# Substitutions in a minibinder against RusA

The target was the crossover junction endodeoxyribonuclease RusA from a Candidatus Competibacteraceae bacterium, possibly a single domain of the protein. Its site consisted of an exposed strand edge and the neighboring helices and loops. All structures and effects on binding described here came from computational prediction, and none was measured in a laboratory.

Target sequence: MSVINLQTAWPPSVNHYWRRTNKTWLAISDKGKAFRQRVAADALAAGVRGVGSEPFRIAITAHPPDRRRRDLDNLLKALLDALQHAGLYEDDTQAESILIERGAVVQGGAVAVNITTC

Starting binder, 92 residues: REPGLTLELRDRFERDSDDEVRRKVRAVRAAKSRAAGRAVMGGRPVAPEIEDPVPGRVISLAITLDIRGRYDLDEVLRALSAVASVLRAALQ

Structure prediction before any mutation:
Amino acid sequence: MSVINLQTAWPPSVNHYWRRTNKTWLAISDKGKAFRQRVAADALAAGVRGVGSEPFRIAITAHPPDRRRRDLDNLLKALLDALQHAGLYEDDTQAESILIERGAVVQGGAVAVNITTC
Amino acid sequence: REPGLTLELRDRFERDSDDEVRRKVRAVRAAKSRAAGRAVMGGRPVAPEIEDPVPGRVISLAITLDIRGRYDLDEVLRALSAVASVLRAALQ
Repeated sequence: MSVINLQTAWPPSVNHYWRRTNKTWLAISDKGKAFRQRVAADALAAGVRGVGSEPFRIAITAHPPDRRRRDLDNLLKALLDALQHAGLYEDDTQAESILIERGAVVQGGAVAVNITTC
Repeated sequence: REPGLTLELRDRFERDSDDEVRRKVRAVRAAKSRAAGRAVMGGRPVAPEIEDPVPGRVISLAITLDIRGRYDLDEVLRALSAVASVLRAALQ
């Protein structure tokens, strides 16, 4: 059983993570690239090792930037993509369980991520 | 156990009275059938499992989809979010 703990920035919304390149294709936006870079830097700084291809559970504490209403599940696609890109797992389909919980407001927002292998 | 993905959304209702919390729990339980009807993947209805929330000021909305075979995580999360949206509205 492996455990990863990581804190990183508030993810961009899925609508801002991808951009249209033409009628049928999406590519990562500049905001998405910046978020991937931030997550990779945070993972490196935390000294985390990926779980390889093992099934995992992920628990997220989302610290919103303000008290405005936010559907927290909208964070998941960007966050899961960036975590995969940072090498924490090989494929986000390895996830068996996703927990997301609203935490206290933090200026600028943040997320705390815990990944545990099954 | 067959492959599945569980999405759990957890919220806290520390400022609510005991009666308000109980009302929220009952409202979520009452909304399960309508919420389950929102689950669609590839234009087809799917049947999620929705757990009854545990009574208390921390209320979890836990939804599981059986995702046998190939799946697009974006489609699965969209279906789970649609179910969650109905359940979340019951929390008011």

Initially, the binder's first strand paired with the target's, with binder T6, E8 and R10 making backbone hydrogen bonds along target E96 to R102. The binder's second helix faced target D71, D73, K77 and D92, and binder Y71 reached from a loop to target T93.

Each mutant was built on the incumbent, the best design at that point. All substitution positions refer to the binder.

## D to P at position 66

Binder D66, in the third strand, had no persistent contact with the target. Replacing it with proline was computed to be favorable, and the mutant became the incumbent. P66 also stayed off the target, so contacts did not explain the gain.

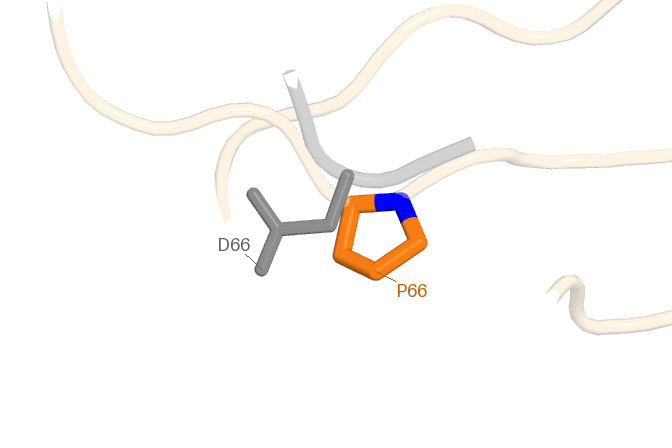
D to P at position 66, old side chain gray and new orange, with no target residue (blue in close-ups) near enough to be drawn. These views use one predicted model apiece and draw its polar contacts as dashes; the discussion ignores those that don't recur across predictions.

## T to V at position 6, E to D at position 8, L to Y at position 77

Binder T6 and E8 paired with the target strand, E8 also resting against target L99, while binder L77 grazed target L76, L80 and I98. Together the substitutions were expected to reduce affinity greatly and were dropped. The mutant could not be placed reliably on the target. Aspartate's poor fit to strands or tyrosine's bulk may have contributed, but neither was isolated.

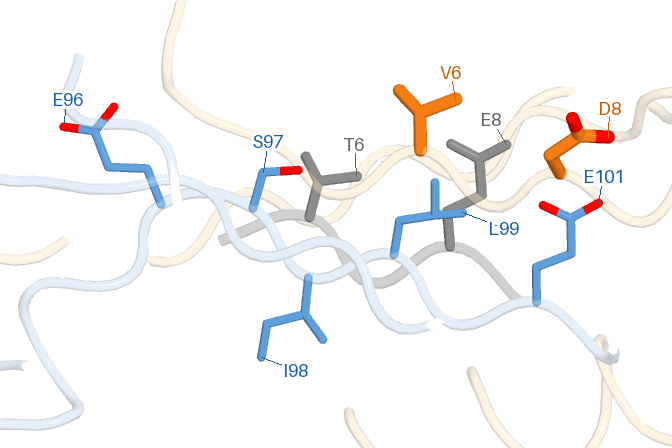
E to D at position 8 and T to V at position 6, overlaid on the incumbent's pose beside target E96, S97, I98, L99 and E101.

## R to H at position 88

In the second helix, binder R88 lay against target D71 and formed salt bridges with target D71 and D73. Histidine was computed to be unfavorable, so arginine stayed. H88 still touched and hydrogen-bonded to target D71, but the salt bridges disappeared. The shorter, mostly neutral side chain probably offered this acidic patch too little in exchange.

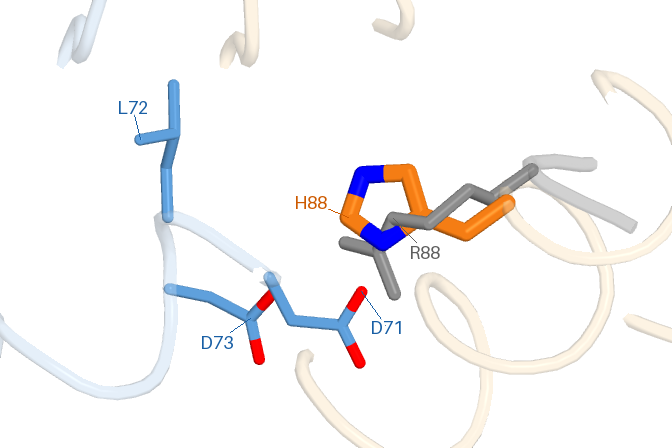
R to H at position 88, with target D71, L72 and D73.

## T to W at position 6, D to Q at position 11, Q to Y at position 92

Binder T6 made backbone hydrogen bonds with target E96 and I98, binder D11 leaned on target R102, and binder Q92 brushed target R69. This combination was computed to be strongly unfavorable, and the incumbent stood. No dependable binding arrangement emerged. Disturbed strand pairing was one possibility, although there were no contacts from which to judge.

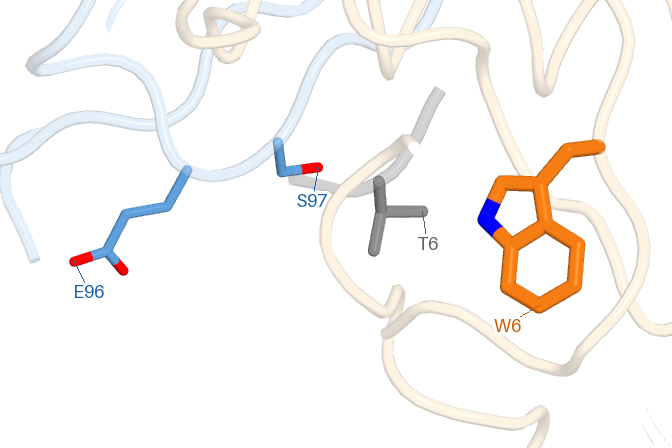
T to W at position 6, overlaid on the incumbent's pose beside target E96 and S97.

## E to I at position 8, R to P at position 15, D to S at position 74

Binder E8 paired with target I98 and I100 and lay against target L99. Binder R15 sat in a loop off the interface, and D74 only skimmed target K77. The mutant was expected to enhance affinity, and all three substitutions were carried forward.

I8 and S74 kept their predecessors' contacts, and P15 made none. Binder L5 gained contact with target S97, and binder L9 and D11 with target L72. Salt bridges to target E101 were lost, as was a close approach of like charges between binder R78 and target K77. Isoleucine, hydrophobic and well suited to strands, plausibly matched target L99 better than glutamate, though its share of the gain was unknown.

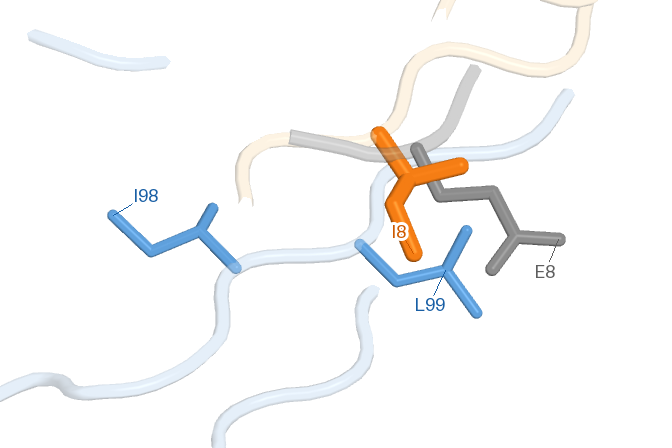
E to I at position 8, with target I98 and L99.

## I to M at position 8, Q to Y at position 92

Binder I8 rested on target L99, and the terminal Q92 lightly touched target R69. Predicted affinity was essentially unchanged, and the incumbent was retained. M8 preserved both the backbone pairing and the contact with target L99, while Y92 settled against target R69. Methionine seemed an adequate hydrophobic substitute, and the firmer terminal contact brought no evident net benefit.

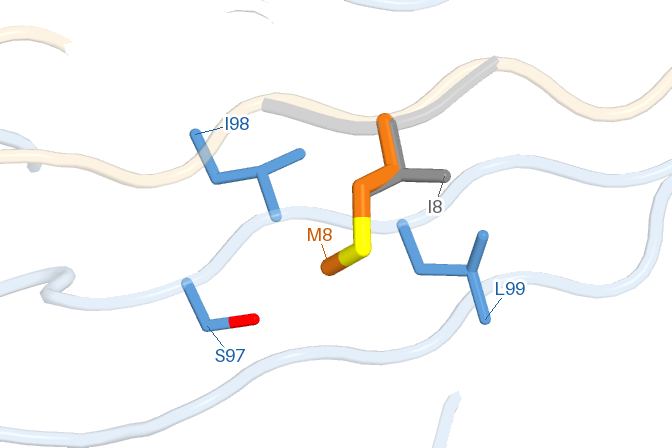
I to M at position 8, with target S97, I98 and L99.

## R to Y at position 10, R to N at position 12, Y to N at position 71

Binder R10 paired with target I100 and R102 and lay across target L99 and E101, while binder R12 grazed target R102. Binder Y71 rested on target T93 and hydrogen-bonded to the backbone of target T93 and A95. The substitutions were expected to reduce affinity and were not kept.

Y10 and N12 reproduced the earlier contacts, but N71 lost hold of the target. Removal of the ring at position 71 was therefore the likeliest cause, although losing the arginines could also have mattered.

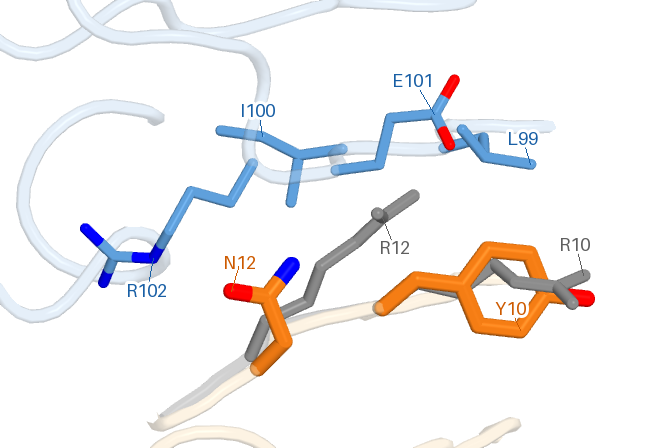
R to Y at position 10 and R to N at position 12, with target L99, I100, E101 and R102.

## F to W at position 13, L to K at position 73

Binder F13 had no lasting target contact, whereas binder L73 sat against target L80 and D92. The pair was computed to be unfavorable and was set aside. W13 remained out of contact. K73 formed a salt bridge with target D92 but no longer touched target L80, suggesting that the charge pair did not repay the lost hydrophobic packing. An effect of W13 on the fold could not be excluded.

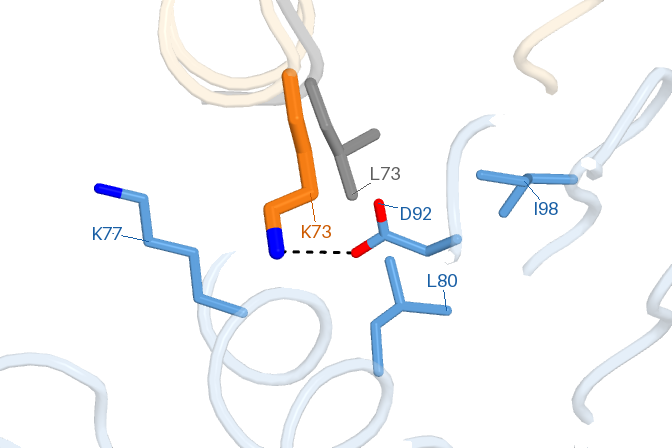
L to K at position 73, with target K77, L80, D92 and I98.

## L to M at position 7, D to Y at position 11, Y to H at position 71

Binder L7 contacted target I98, binder D11 touched target L72 and formed a salt bridge with target R102, and binder Y71 engaged target T93 and A95. The mutant was expected to reduce affinity sharply, leaving the incumbent in place.

M7 still met target I98, but Y11 disengaged and H71 only brushed target T93. Binder R10 also lost its contact with target L99 and its backbone bond to target R102. The interface appeared to have loosened at both ends of the paired strand.

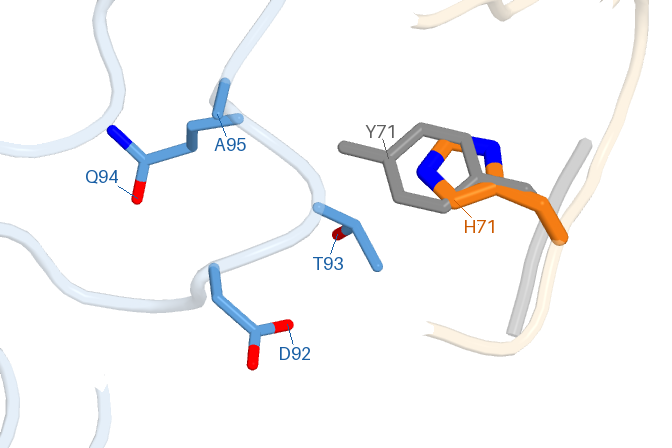
Y to H at position 71, with target D92, T93, Q94 and A95.

## V to L at position 28

Binder V28 lay in the first helix, off the interface. Leucine was computed to be neutral and was not adopted. L28 made no target contact either, and a new contact between binder L9 and target D73 apparently counted for little.

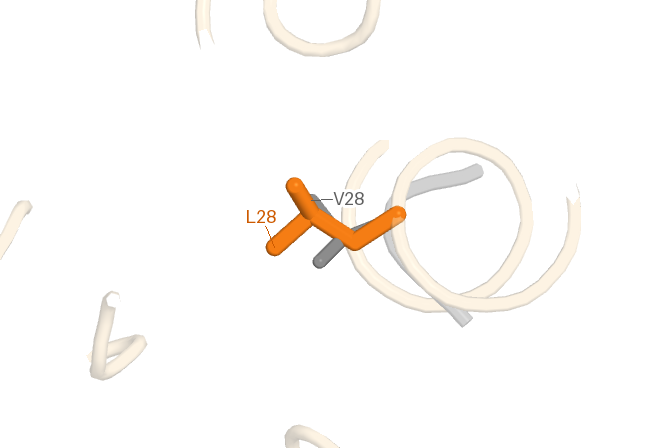
V to L at position 28, with no target residue near enough to be drawn.

## G to T at position 4, S to E at position 81

Binder G4 skimmed target A95 and E96, and binder S81 hydrogen-bonded to target D73. Expected affinity stayed about level, so the incumbent remained. T4 was similarly peripheral, E81 kept only a glancing contact with target D73, and binder Y71 lost its hydrogen bonds to the target backbone. These polar bonds seemed dispensable, unless threonine compensated by steadying the strand.

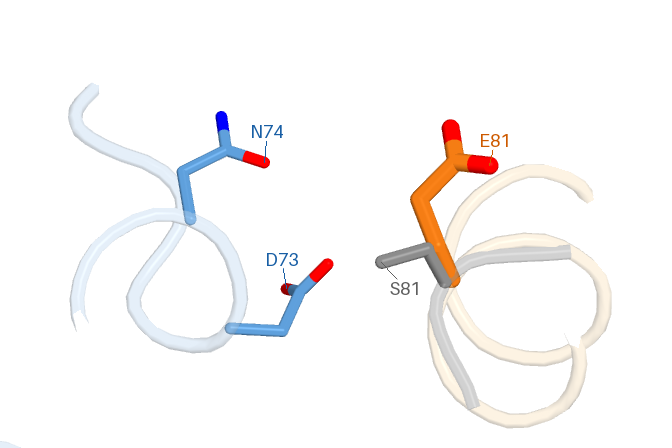
S to E at position 81, with target D73 and N74.

## L to Y at position 73, L to Y at position 77

Binder L73 contacted target L80 and D92, and binder L77 lay against target L76 and K77. Placing tyrosine at both positions was computed to be unfavorable, and the leucines were kept. The rings touched the same target residues, while binder Y71 lost its hydrogen bond to target T93. Since that loss had been tolerated before, crowding by the larger side chains was a more plausible reason.

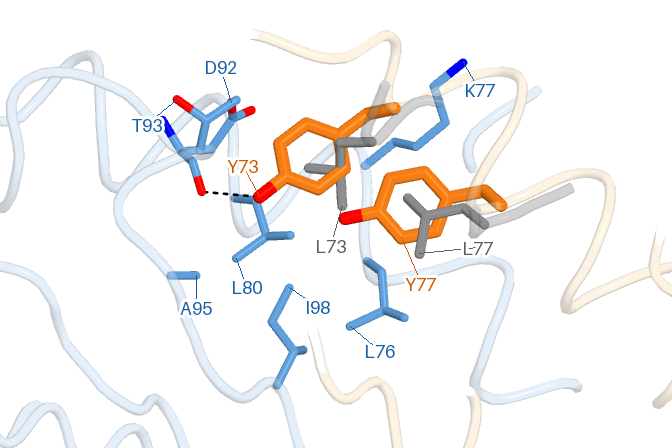
L to Y at positions 73 and 77, with target L76, K77, L80, D92, T93, A95 and I98.

## L to W at position 7

Binder L7 rested against target I98 within the paired strand. Tryptophan there was expected to reduce affinity substantially and was discarded. W7 reached target L76 as well as I98, but binder Y71 lost its bond to target A95, and binder L80 parted from target D73. The large ring probably wedged the surfaces apart, costing more than its added contact returned.

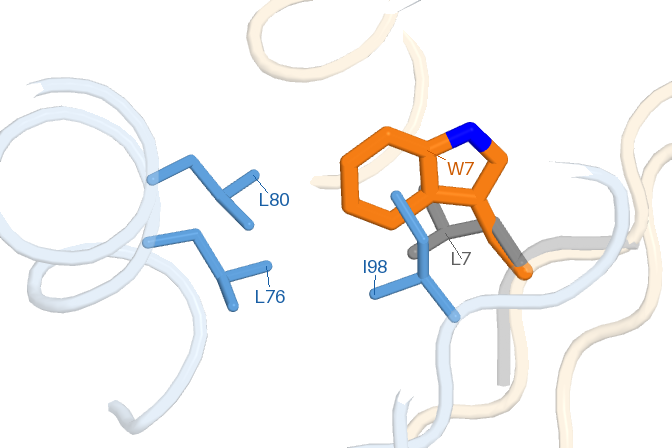
L to W at position 7, with target L76, L80 and I98.

## M to L at position 41, P to S at position 53

Neither binder M41, in a loop, nor P53, in the second strand, held any steady contact with the target. The mutant was computed to be favorable and became the incumbent.

L41 and S53 also stayed off the interface, yet target R69 gained a salt bridge with binder D11 and a hydrogen bond with the backbone of binder R12. The effect was presumably indirect. Removing proline from a strand might have relaxed the sheet, but the substitutions were not tested separately.

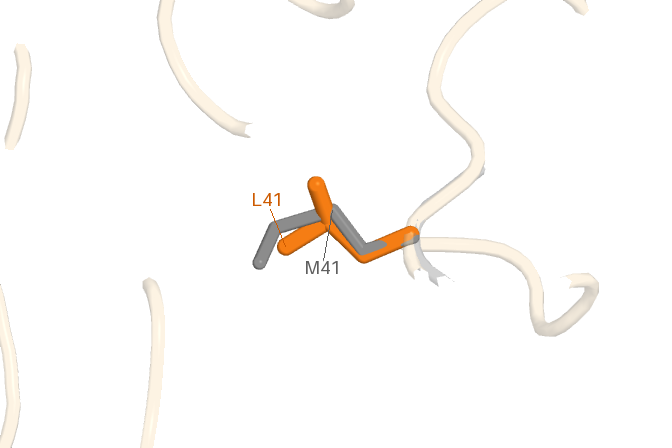
M to L at position 41, with no target residue near enough to be drawn.

## R to Y at position 10, D to L at position 11, R to W at position 12

Binder R10 paired with target I100 and R102, while binder D11 and R12 each engaged target R69 and R102. These replacements were computed to be highly unfavorable and were not carried forward.

Y10 kept its side-chain contacts but lost the backbone bond to target R102. L11 made no lasting contact, and W12 merely lay against target R102. Hydrophobic bulk was apparently a poor replacement for the polar network at this end of the strand.

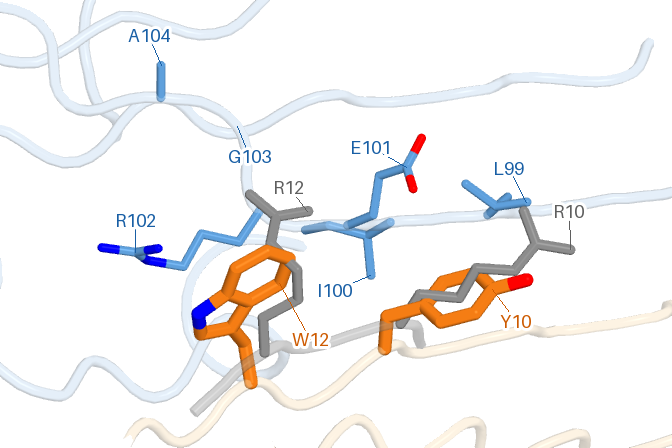
R to Y at position 10 and R to W at position 12, with target L99 through A104.

## Y to F at position 71, R to Y at position 88

Binder Y71 touched target T93 and hydrogen-bonded to the backbone of target A95, and binder R88 formed salt bridges with target D71 and D73. The substitutions were expected to leave affinity much the same, and the incumbent held.

F71 still rested on target T93, suggesting that the ring mattered more than the hydroxyl. Y88 lay against target D71 and made hydrogen bonds with target R69 and L72. These may have offset the missing salt bridges in a way histidine had not.

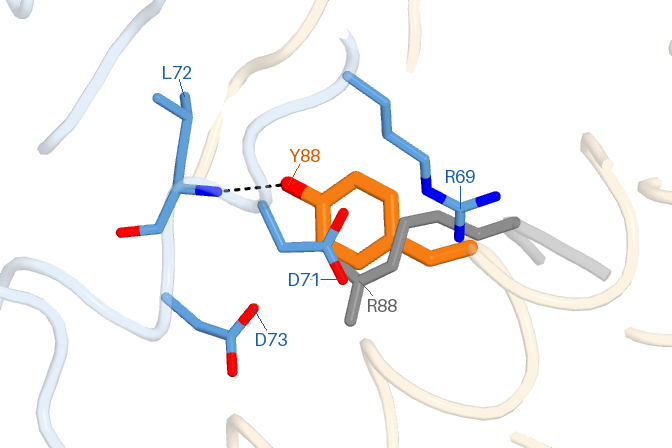
R to Y at position 88, with target R69, D71, L72 and D73.

## The resulting design

The best design overall carried E to I at position 8, R to P at position 15, M to L at position 41, P to S at position 53, D to P at position 66 and D to S at position 74. Together these were expected to enhance affinity greatly over the start, and the interface was predicted with confidence.

Final sequence: REPGLTLILRDRFEPDSDDEVRRKVRAVRAAKSRAAGRAVLGGRPVAPEIEDSVPGRVISLAITLPIRGRYDLSEVLRALSAVASVLRAALQ

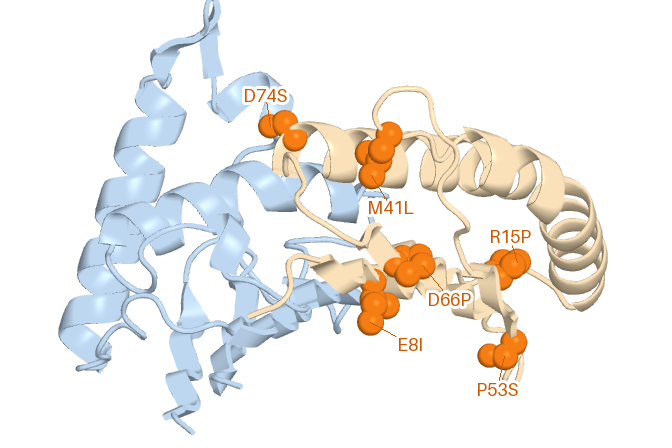
The whole final complex, target pale blue and binder pale orange, with side chains that differ from the start as orange spheres.

## What the predictions favored

The predictions favored a binder strand paired with target E96 to R102 through the backbone of positions 6, 8 and 10. It carried medium-sized hydrophobic side chains: leucine at positions 5, 7 and 9, and isoleucine or methionine at position 8 against target L99. At its end, polar residues at positions 11 and 12 engaged target R69 and R102.

Beside the strand, the better designs had tyrosine or phenylalanine at position 71 against target T93, and leucines at positions 73 and 77. Position 88 suited arginine facing target D71 and D73, with tyrosine tolerated alongside binder F71. Substitutions away from the interface also improved predicted affinity.

The clearest things to avoid were tryptophan at position 7 and histidine at position 88. Combined substitutions also argued against smaller polar residues at position 71, lysine at position 73, tyrosines at positions 73 and 77, and hydrophobic replacements for binder D11.